# Mutating a nanobody against a Rotaria oxidase-domain protein

The starting design was a 124-residue nanobody (VHH) that sat against a mostly helical patch of its target, the D-arabinono-1,4-lactone oxidase C-terminal domain-containing protein of Rotaria sp. Silwood1. All structures and outcomes here were computed, and none came from an assay.

Target (possibly one domain of the protein): MKSMALDMKAAKESSQPQFETLKRFANAKNVIGYLEQILCKGIPIPQINCEIAIPLKDAREATLAIKSWADMYKKRLHYPFIFRATGQSKAWLNPSYTGPVCYVGFLVYVAEDGSVRDDSMRTMHELQMILAPFGGIPHWGKHFQPEIYDFERLIPKWKDFLDLRARLDPKNKMLSTFLESVFKLTDAHNDV

Starting nanobody, numbered sequentially along the chain: QVQLQESGGGLEQAGDSLRLSCAASGLTFSRSSMGWFRQAPGKEREFVAYIESSGSETYYTNSVKGRFTISRDNAKNTVYLQMNSLKPEDTAVYYCARTRFPLVFIVPRGYDYWGQGTQVTVSS

Here is the predicted structure of the unmutated complex.
């Protein structure tokens, strides 16, 4: 973790490719360990984490789209993409509600003052736009730009959830300004 | 009504050349990125070539690189595919397509309007 933190910090502060971070994952195949040893790693510098679920069957085409975008537009990322598959879940907001999904994860760095570079935000926006034609649904616990998504069309139980939410929280005590934009609970003028 | 109409297909001998055209109407062509795809019998539609709306960037599938050239004429609302050194494996129906999501140009899913297709047959 310490050496990975130094590599990620150097890549964030440099215009050079992130080869050093990628080298730590090179030839890492069939890694076996306890769940917390494999999955519960802290990332030691500030970052925005975005993760988009797509149908598992579309993972190959989505990967090709990301690769061609990176090749054509000379995109540079500070951390490797993370691909993980999950099975179906019938929880109403789960991106895997209709079937198994592949989560495509990517990171952009945050400065110590909390600012994010414009090219980092543009990269996050572009990656979400790349995954949108595949029916991409954002991970609810991570960052995403809600204007990209038509959740009523993407999530079969969207209206059911909004009705339940309103019934359980009629005074909107559990909403933030961000969630109001996601659920479109302010008037139509907020969509401009 | 958006329409894309391919033309110029036909029967050719291996080693010959052919030029496909795709005339676009009902869209703002100068702001549209365009692609060519092809579908051989029994196969899925596959990417051939892409050209950005300005014409400044192009991309080709490996099997046609160096043999095919995509171009556009924004004054005529037309995209072209110059196909040189034709091979029998180039035999397919060729489709012209417009993309709304220029970031997703390599797969059919990234395109919102399609032509009817033009047959290209290359005999050995």
């Amino acid at each position: 973790m310490k050496s990975m933190a130094l590599d990620m910090k150097a890549a964030k502060e440099s215009s050079q490719p992130q080869f050093e971070t990628l080298k730590r994952f090179a030839n890492a195949k069939n890694v076996i360990g306890y769940l917390e040893q494999i999955l519960c790693k802290g990332i030691p510098i500030p970052q925005i984490n975005c993760e988009i679920a797509i149908p598992l069957k579309d993972a190959r085409e989505a990967t090709l789209a990301i690769k061609s975008w990176a090749d054509m537009y000379k995109k540079r990322l500070h951390y490797p993409f993370i691909f993980r598959a999950t099975g179906q879940s019938k929880a109403w907001l789960n991106p895997s509600y209709t079937g198994p999904v592949c989560y495509v994860g990517f990171l952009v760095y945050v400065a110590e003052d909390g600012s994010v570079r414009d090219d980092s935000m543009r990269t996050m926006h572009e990656l979400q736009m790349i995954l949108a034609p595949f029916g991409g649904i954002p991970h609810w616990g991570k960052h995403f730009q809600p204007e990209i998504y038509d959740f009523e069309r993407l999530i079969p139980k969207w209206k059911d959830f909004l009705d339940l939410r309103a019934r359980l929280d009629p005074k909107n005590k559990m909403l933030s300004t961000f969630l109001e934009s996601v659920f479109k609970l302010t008037d139509a003028h907020n969509d401009v | 009504q958006v329409q894309l109409q391919e033309s110029g297909g036909g029967l050719e001998q291996a080693g010959d050349s052919l030029r496909l055209s795709c005339a676009a109407s009902g869209l703002t062509f100068s702001r549209s990125s365009m692609g060519w795809f092809r579908q051989a019998p029994g196969k899925e539609r596959e990417f051939v070539a892409y050209i950005e709306s300005s014409g400044s960037e192009t991309y080709y599938t490996n099997s046609v690189k160096g043999r095919f050239t995509i171009s556009r004429d924004n004054a005529k609302n037309t995209v072209y595919l110059q196909m040189n050194s034709l091979k029998p494996e180039d035999t397919a129906v060729y489709y012209c397509a417009r993309t709304r999501f220029p970031l997703v140009f390599i797969v059919p899913r990234g395109y919102d309007y399609w032509g009817q297709g033009t047959q290209v047959t290359v005999s050995s």

From CDR2, Tyr50, Glu57 and Tyr59 gathered around target Met72. CDR3 supplied a hydrophobic stretch: Phe101 lay on target Met129, Leu103 on Glu126 and Ile130, Val104 on Ile130 and Phe134, Phe105 on Ser68 and Met72, and Ile106 on Leu64 and Ser68. Further along CDR3, Arg109 formed salt bridges with target Asp58 and Glu61 and rested on Pro133 and Phe134, close to the like charge of target Lys57.

A script chose the mutations, which all belonged to the nanobody. Each trial was made from and compared with the parent sequence, meaning the best design up to that point.

## Trial 1: p.Val107Ile

The CDR3 mutation p.Val107Ile was predicted to be deleterious. Valine had only grazed target Glu61 and Phe134. Isoleucine packed against both, but the binder's Val104 lost its own contact with Phe134. The extra carbon may have gained one contact at a neighbor's expense.

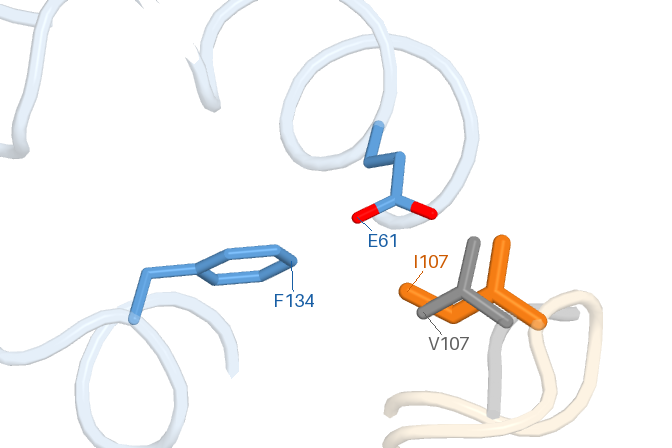
p.Val107Ile beside Glu61 and Phe134, with the old side chain gray, the new one orange and target residues blue. Throughout, dashed lines are the polar contacts of just the one model drawn; some don't hold up in repeat predictions, and the text doesn't count them.

## Trial 2: p.Ile106Leu

With p.Ile106Leu, predicted binding was reduced. Isoleucine had fitted against target Leu64 and Ser68, whereas the leucine variant could not be placed reliably. The two are isomers, so shape probably mattered: isoleucine branches at the beta carbon and leucine one carbon further out.

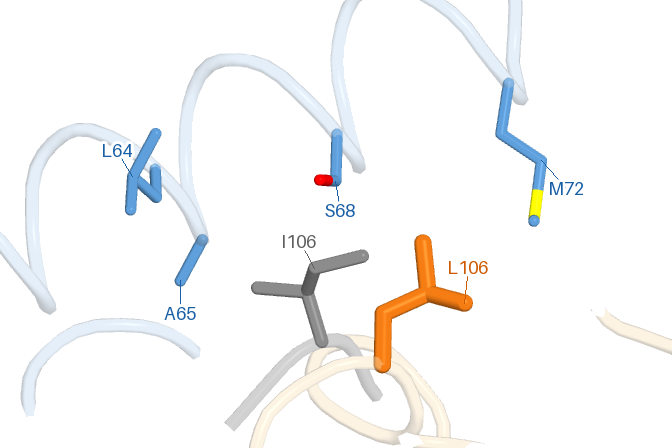
p.Ile106Leu with target Leu64, Ala65, Ser68 and Met72.

## Trial 3: p.Leu103Val and p.Arg109Ser

Together, p.Leu103Val and p.Arg109Ser were strongly disfavored by the calculation, and no dependable binding mode emerged. Valine has less reach toward target Glu126 and Ile130, and serine cannot form salt bridges with Asp58 and Glu61. Either change could have been responsible.

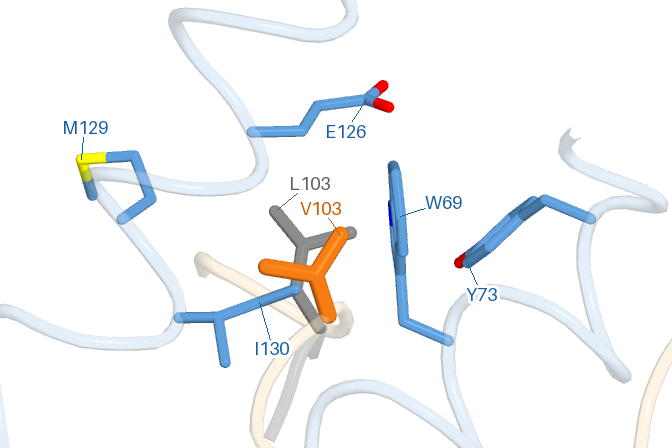
p.Leu103Val with target Trp69, Tyr73, Glu126, Met129 and Ile130.

## Trial 4: p.Glu57Leu and p.Arg109Tyr

Combining p.Glu57Leu with p.Arg109Tyr gave a far poorer predicted binder, with an uncertain orientation. The binder's Glu57 had leaned on target Met72, a plausible partner for leucine too. Tyrosine, however, lacks the charge that had paired Arg109 with target Asp58 and Glu61. That loss was a likely cause, though the two effects were not separated.

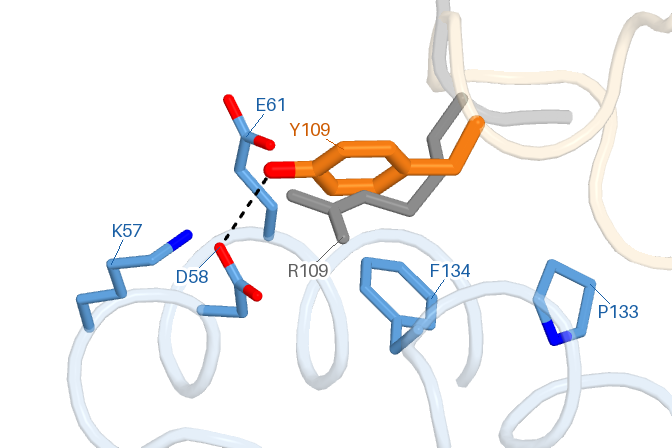
p.Arg109Tyr with target Lys57, Asp58, Glu61, Pro133 and Phe134.

## Trial 5: p.Leu103Ala

On its own, p.Leu103Ala was predicted to be strongly deleterious. Leucine had covered target Glu126 and Ile130, and with only a methyl group in its place the nanobody found no convincing position. This suggested that the interface depended on a substantial side chain here.

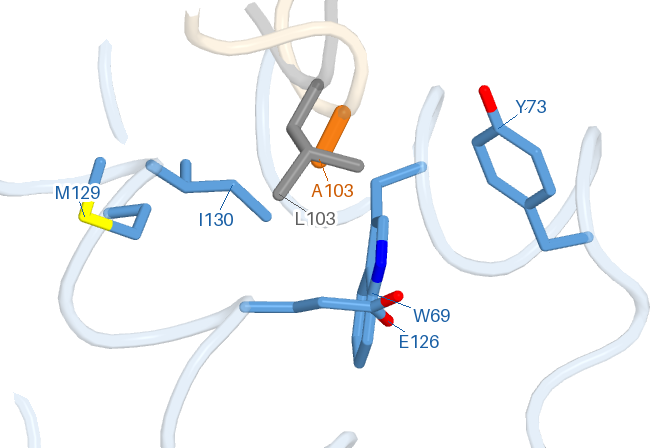
p.Leu103Ala with target Trp69, Tyr73, Glu126, Met129 and Ile130.

## Trial 6: p.Leu103Trp and p.Val107Tyr

The pair p.Leu103Trp and p.Val107Tyr was predicted to be roughly neutral, and the parent sequence was kept. Tryptophan retained target Glu126 and Ile130 and also reached Trp69, Tyr73 and Met129. Tyr107 settled on target Ala65 rather than brushing Glu61 and Phe134.

Meanwhile, the binder's Tyr50 and Tyr59 came off Met72, and Val104 came off Phe134. There seemed to be room for a large ring at 103, but the gains and losses may have canceled.

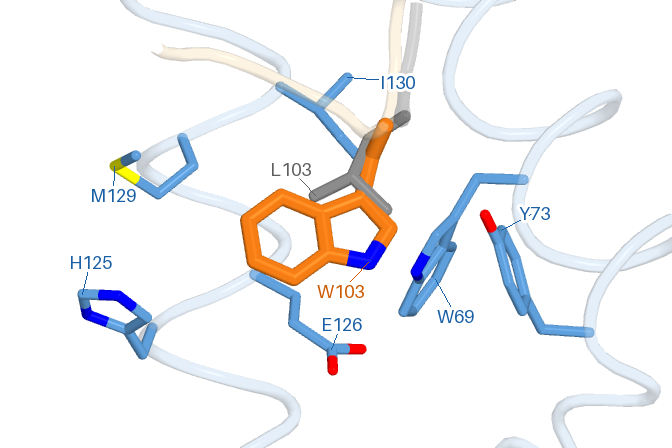
p.Leu103Trp with target Trp69, Tyr73, His125, Glu126, Met129 and Ile130.

## Trial 7: p.Tyr59Gly and p.Ile106Thr

Predicted binding fell sharply with p.Tyr59Gly and p.Ile106Thr, and the complex could not be modelled with confidence. Glycine removed the CDR2 ring that had rested on target Met72. Threonine kept the beta branch at 106 but introduced a hydroxyl where hydrocarbon had met target Leu64 and Ser68. Both plausibly weakened the packing.

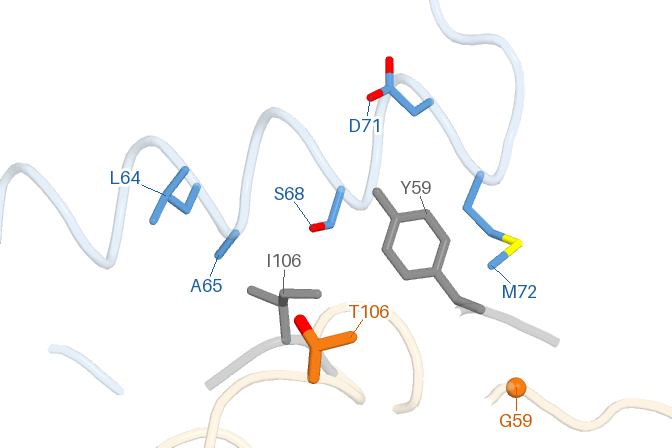
p.Ile106Thr and p.Tyr59Gly with target Leu64, Ala65, Ser68, Asp71 and Met72.

## Trial 8: p.Leu103Lys and p.Ile106Leu

The calculation disfavored p.Leu103Lys together with p.Ile106Leu. The nanobody shifted: Lys103 held target Glu126 but traded Ile130 for Tyr73, and Leu106 held Ser68 but traded Leu64 for Met72. The binder's Val107 picked up Ala65, while Tyr50 left Met72 and Val104 left Phe134. Since p.Ile106Leu had already been disfavored alone, lysine's contribution was unclear.

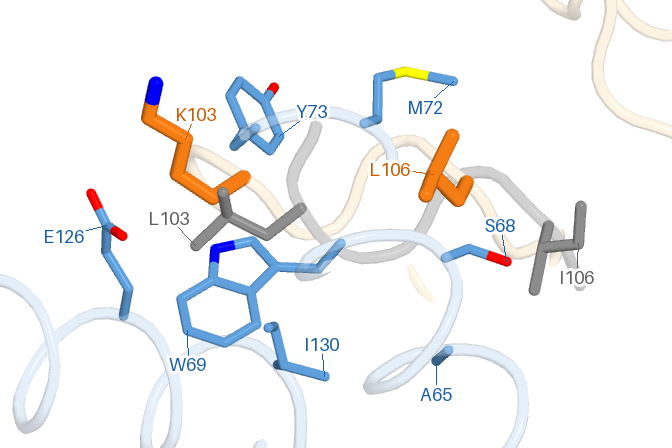
p.Leu103Lys and p.Ile106Leu with target Ala65, Ser68, Trp69, Met72, Tyr73, Glu126 and Ile130.

## Trial 9: p.Arg109Asn

The single mutation p.Arg109Asn made a much poorer predicted binder, with no reliable placement. Short, neutral asparagine could not reproduce the salt bridges to target Asp58 and Glu61, and offered less surface to Pro133 and Phe134. Arginine's charge and reach apparently outweighed any repulsion from target Lys57.

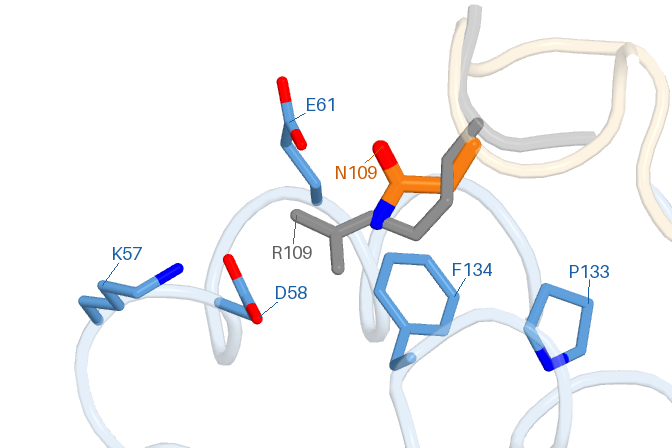
p.Arg109Asn with target Lys57, Asp58, Glu61, Pro133 and Phe134.

## Trial 10: p.Phe101Val and p.Pro108Thr

With p.Phe101Val and p.Pro108Thr, predicted binding was improved, and this variant became the parent sequence. Phe101 had lain on target Met129, whereas valine made no lasting contact. Neither proline nor threonine at 108 steadily touched the target.

The contacts therefore did not explain the gain. Replacing a bulky ring and a rigid proline may have let CDR3 settle differently, but neither mutation was tested alone.

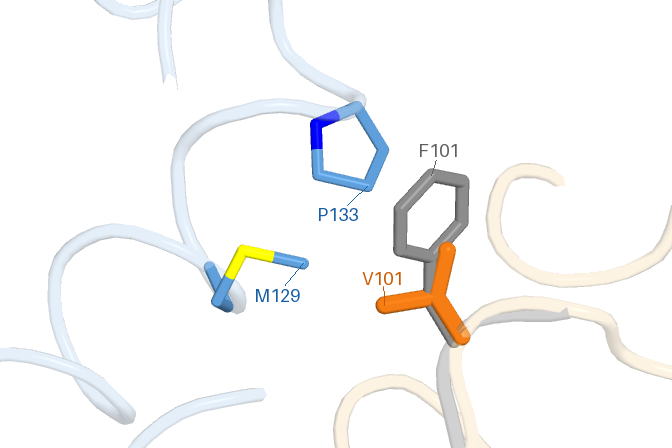
p.Phe101Val with target Met129 and Pro133.

## Trial 11: p.Ile106Lys and p.Arg109Lys

Introducing p.Ile106Lys and p.Arg109Lys was predicted to be deleterious. Lys106 gave up target Leu64 and Ser68 and only skimmed Met72. Lys109 stayed on Phe134 and near target Lys57, but lost Pro133 and both salt bridges. In this pairing, a positive charge alone did not reproduce arginine's contacts.

The nanobody also moved toward the target's C-terminus. Its Leu27 packed on Val192, Thr28 made a backbone-to-backbone hydrogen bond with that residue, and Arg100 hydrogen-bonded to the backbone of Asp191. These additions evidently did not offset the losses, which included the binder's Tyr50 and Glu57 leaving Met72 and Val104 leaving Phe134.

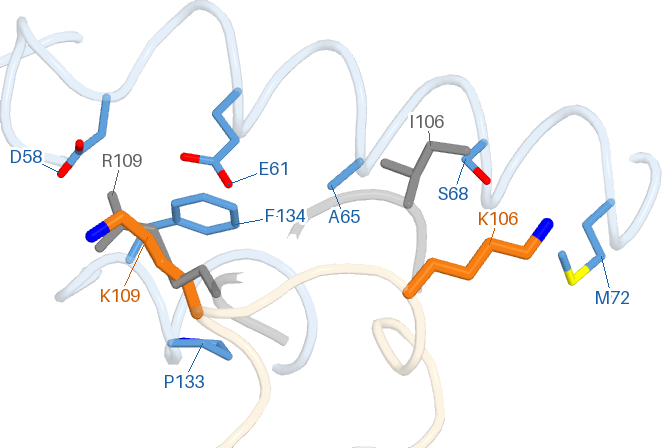
p.Arg109Lys and p.Ile106Lys with target Asp58, Glu61, Ala65, Ser68, Met72, Pro133 and Phe134.

## Trial 12: p.Gly110Ala

The CDR3 mutation p.Gly110Ala was disfavored by the calculation. Neither residue made a consistent target contact, yet the binder's Leu103 gained target Tyr73 and Val104 lost Phe134. The effect was probably indirect, since glycine permits backbone angles that alanine resists.

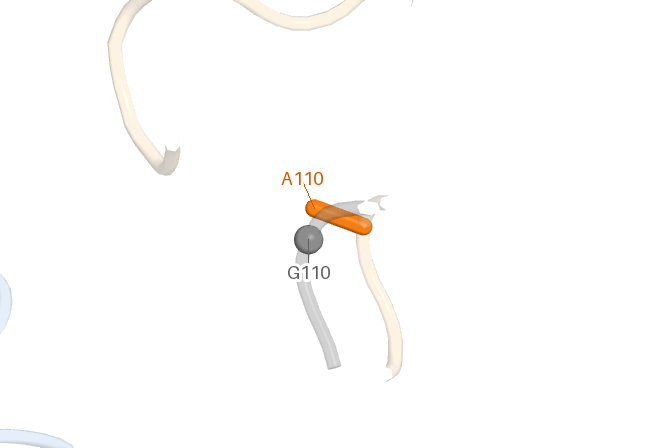
p.Gly110Ala, with no target residue close enough to be drawn.

## Trial 13: p.Leu103Asp and p.Ile106Glu

Predicted binding was greatly reduced by p.Leu103Asp with p.Ile106Glu, and no trustworthy arrangement was found. In the parent sequence, Leu103 touched target Trp69, Glu126 and Ile130, while Ile106 touched Leu64 and Ser68. Carboxylates are costly to bury against such surfaces, and Asp103 may also have been repelled by Glu126.

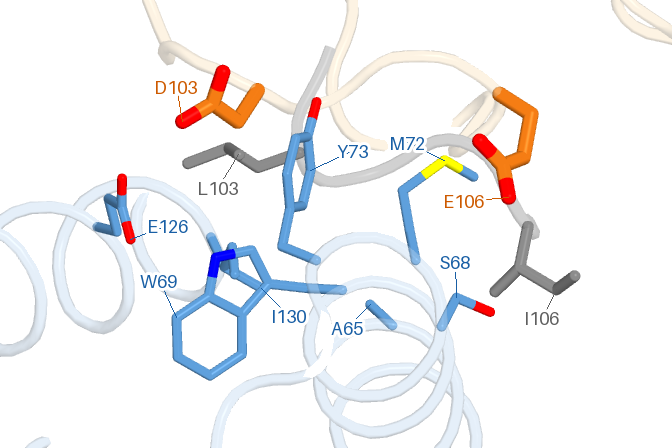
p.Leu103Asp and p.Ile106Glu with target Ala65, Ser68, Trp69, Met72, Tyr73, Glu126 and Ile130.

## Trial 14: p.Ile106Val

The mutation p.Ile106Val was predicted to be beneficial and joined p.Phe101Val and p.Pro108Thr in the parent sequence. Valine kept the contacts with target Leu64 and Ser68. The binder's Phe105 gained Trp69, and Arg109 no longer sat close to target Lys57. Dropping one carbon while staying nonpolar and beta-branched may have seated the loop more snugly.

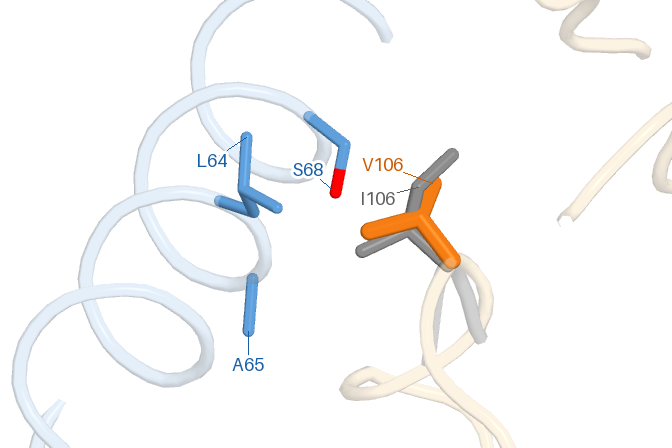
p.Ile106Val with target Leu64, Ala65 and Ser68.

## Trial 15: p.Phe105Ile

With p.Phe105Ile, the nanobody was a poorer predicted binder. Phenylalanine had spanned target Ser68, Trp69 and Met72, while isoleucine reached only Met72. A hydrogen bond from the binder's Glu52 to target Tyr73 also disappeared. The site seemed to need the breadth of a ring as well as hydrophobicity.

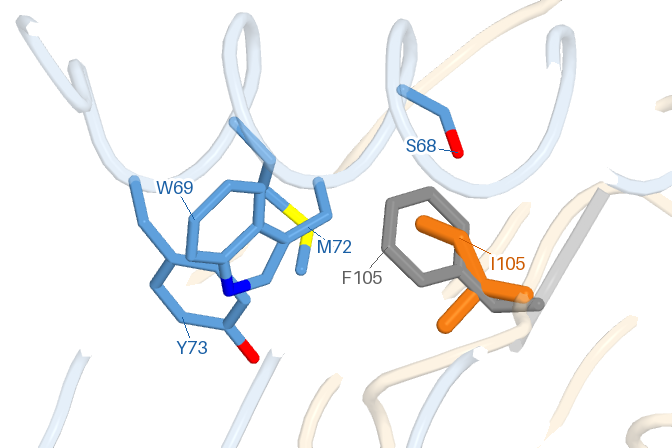
p.Phe105Ile with target Ser68, Trp69, Met72 and Tyr73.

## Trial 16: p.Leu103Gln

The calculation strongly disfavored p.Leu103Gln. Glutamine kept target Ile130 but exchanged Glu126 for Trp69. The binder's Phe105 lost Trp69, and Arg109 was again near target Lys57. A polar amide probably suited this largely hydrophobic site poorly and disturbed the neighboring packing.

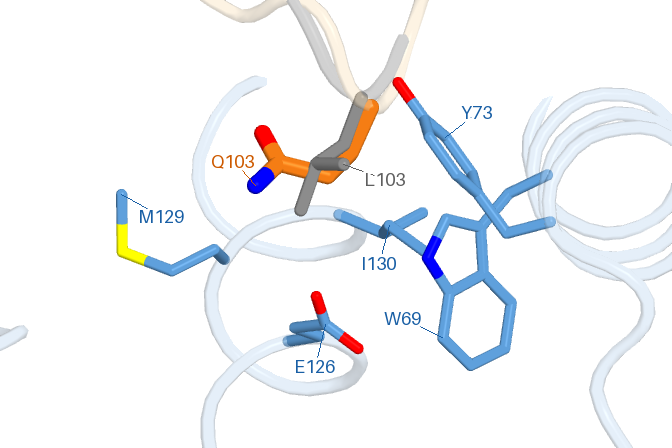
p.Leu103Gln with target Trp69, Tyr73, Glu126, Met129 and Ile130.

## The resulting design

The best design came from trial 14 and carried p.Phe101Val, p.Ile106Val and p.Pro108Thr. It was a far better predicted binder than the start, with a moderately confident modelled interface.

Final nanobody: QVQLQESGGGLEQAGDSLRLSCAASGLTFSRSSMGWFRQAPGKEREFVAYIESSGSETYYTNSVKGRFTISRDNAKNTVYLQMNSLKPEDTAVYYCARTRVPLVFVVTRGYDYWGQGTQVTVSS

In the final model, Val101 did touch target Pro133, and Val107 rested on Glu61. In CDR2, Glu52 joined the group around Met72 and hydrogen-bonded to Tyr73, while Tyr59 also reached Ser68 and hydrogen-bonded to Asp71.

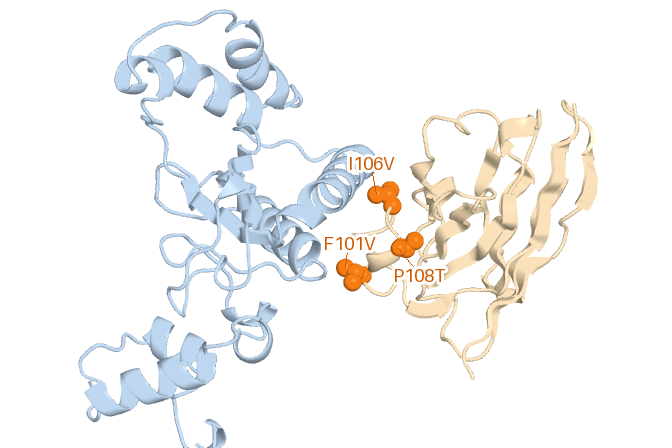
The whole final complex, with the target pale blue, the binder pale orange and side chains that differ from the start as orange spheres.

## What this target wants from a binder

The predictions favored a hydrophobic CDR3 stretch with a charged anchor beside it. On the binder, that meant leucine at 103 against target Glu126 and Ile130, an aromatic ring at 105 across Ser68, Trp69 and Met72, and a compact valine at 106 against Leu64 and Ser68. Arginine at 109 paired with target Asp58 and Glu61, and every variant that replaced it was disfavored.

They also favored keeping valine at 107 and glycine at 110, with Val101 and Thr108 supported only as a pair. Val104 on target Phe134 and the CDR2 group around Met72 looked worth preserving, since several disfavored variants lost those contacts.

The changes to avoid were small or polar residues at 103, leucine at 106 and isoleucine at 105. Polar or charged residues at 106 were also disfavored, though tested only in combinations. Extra bulk brought no predicted gain where it came with lost contacts elsewhere.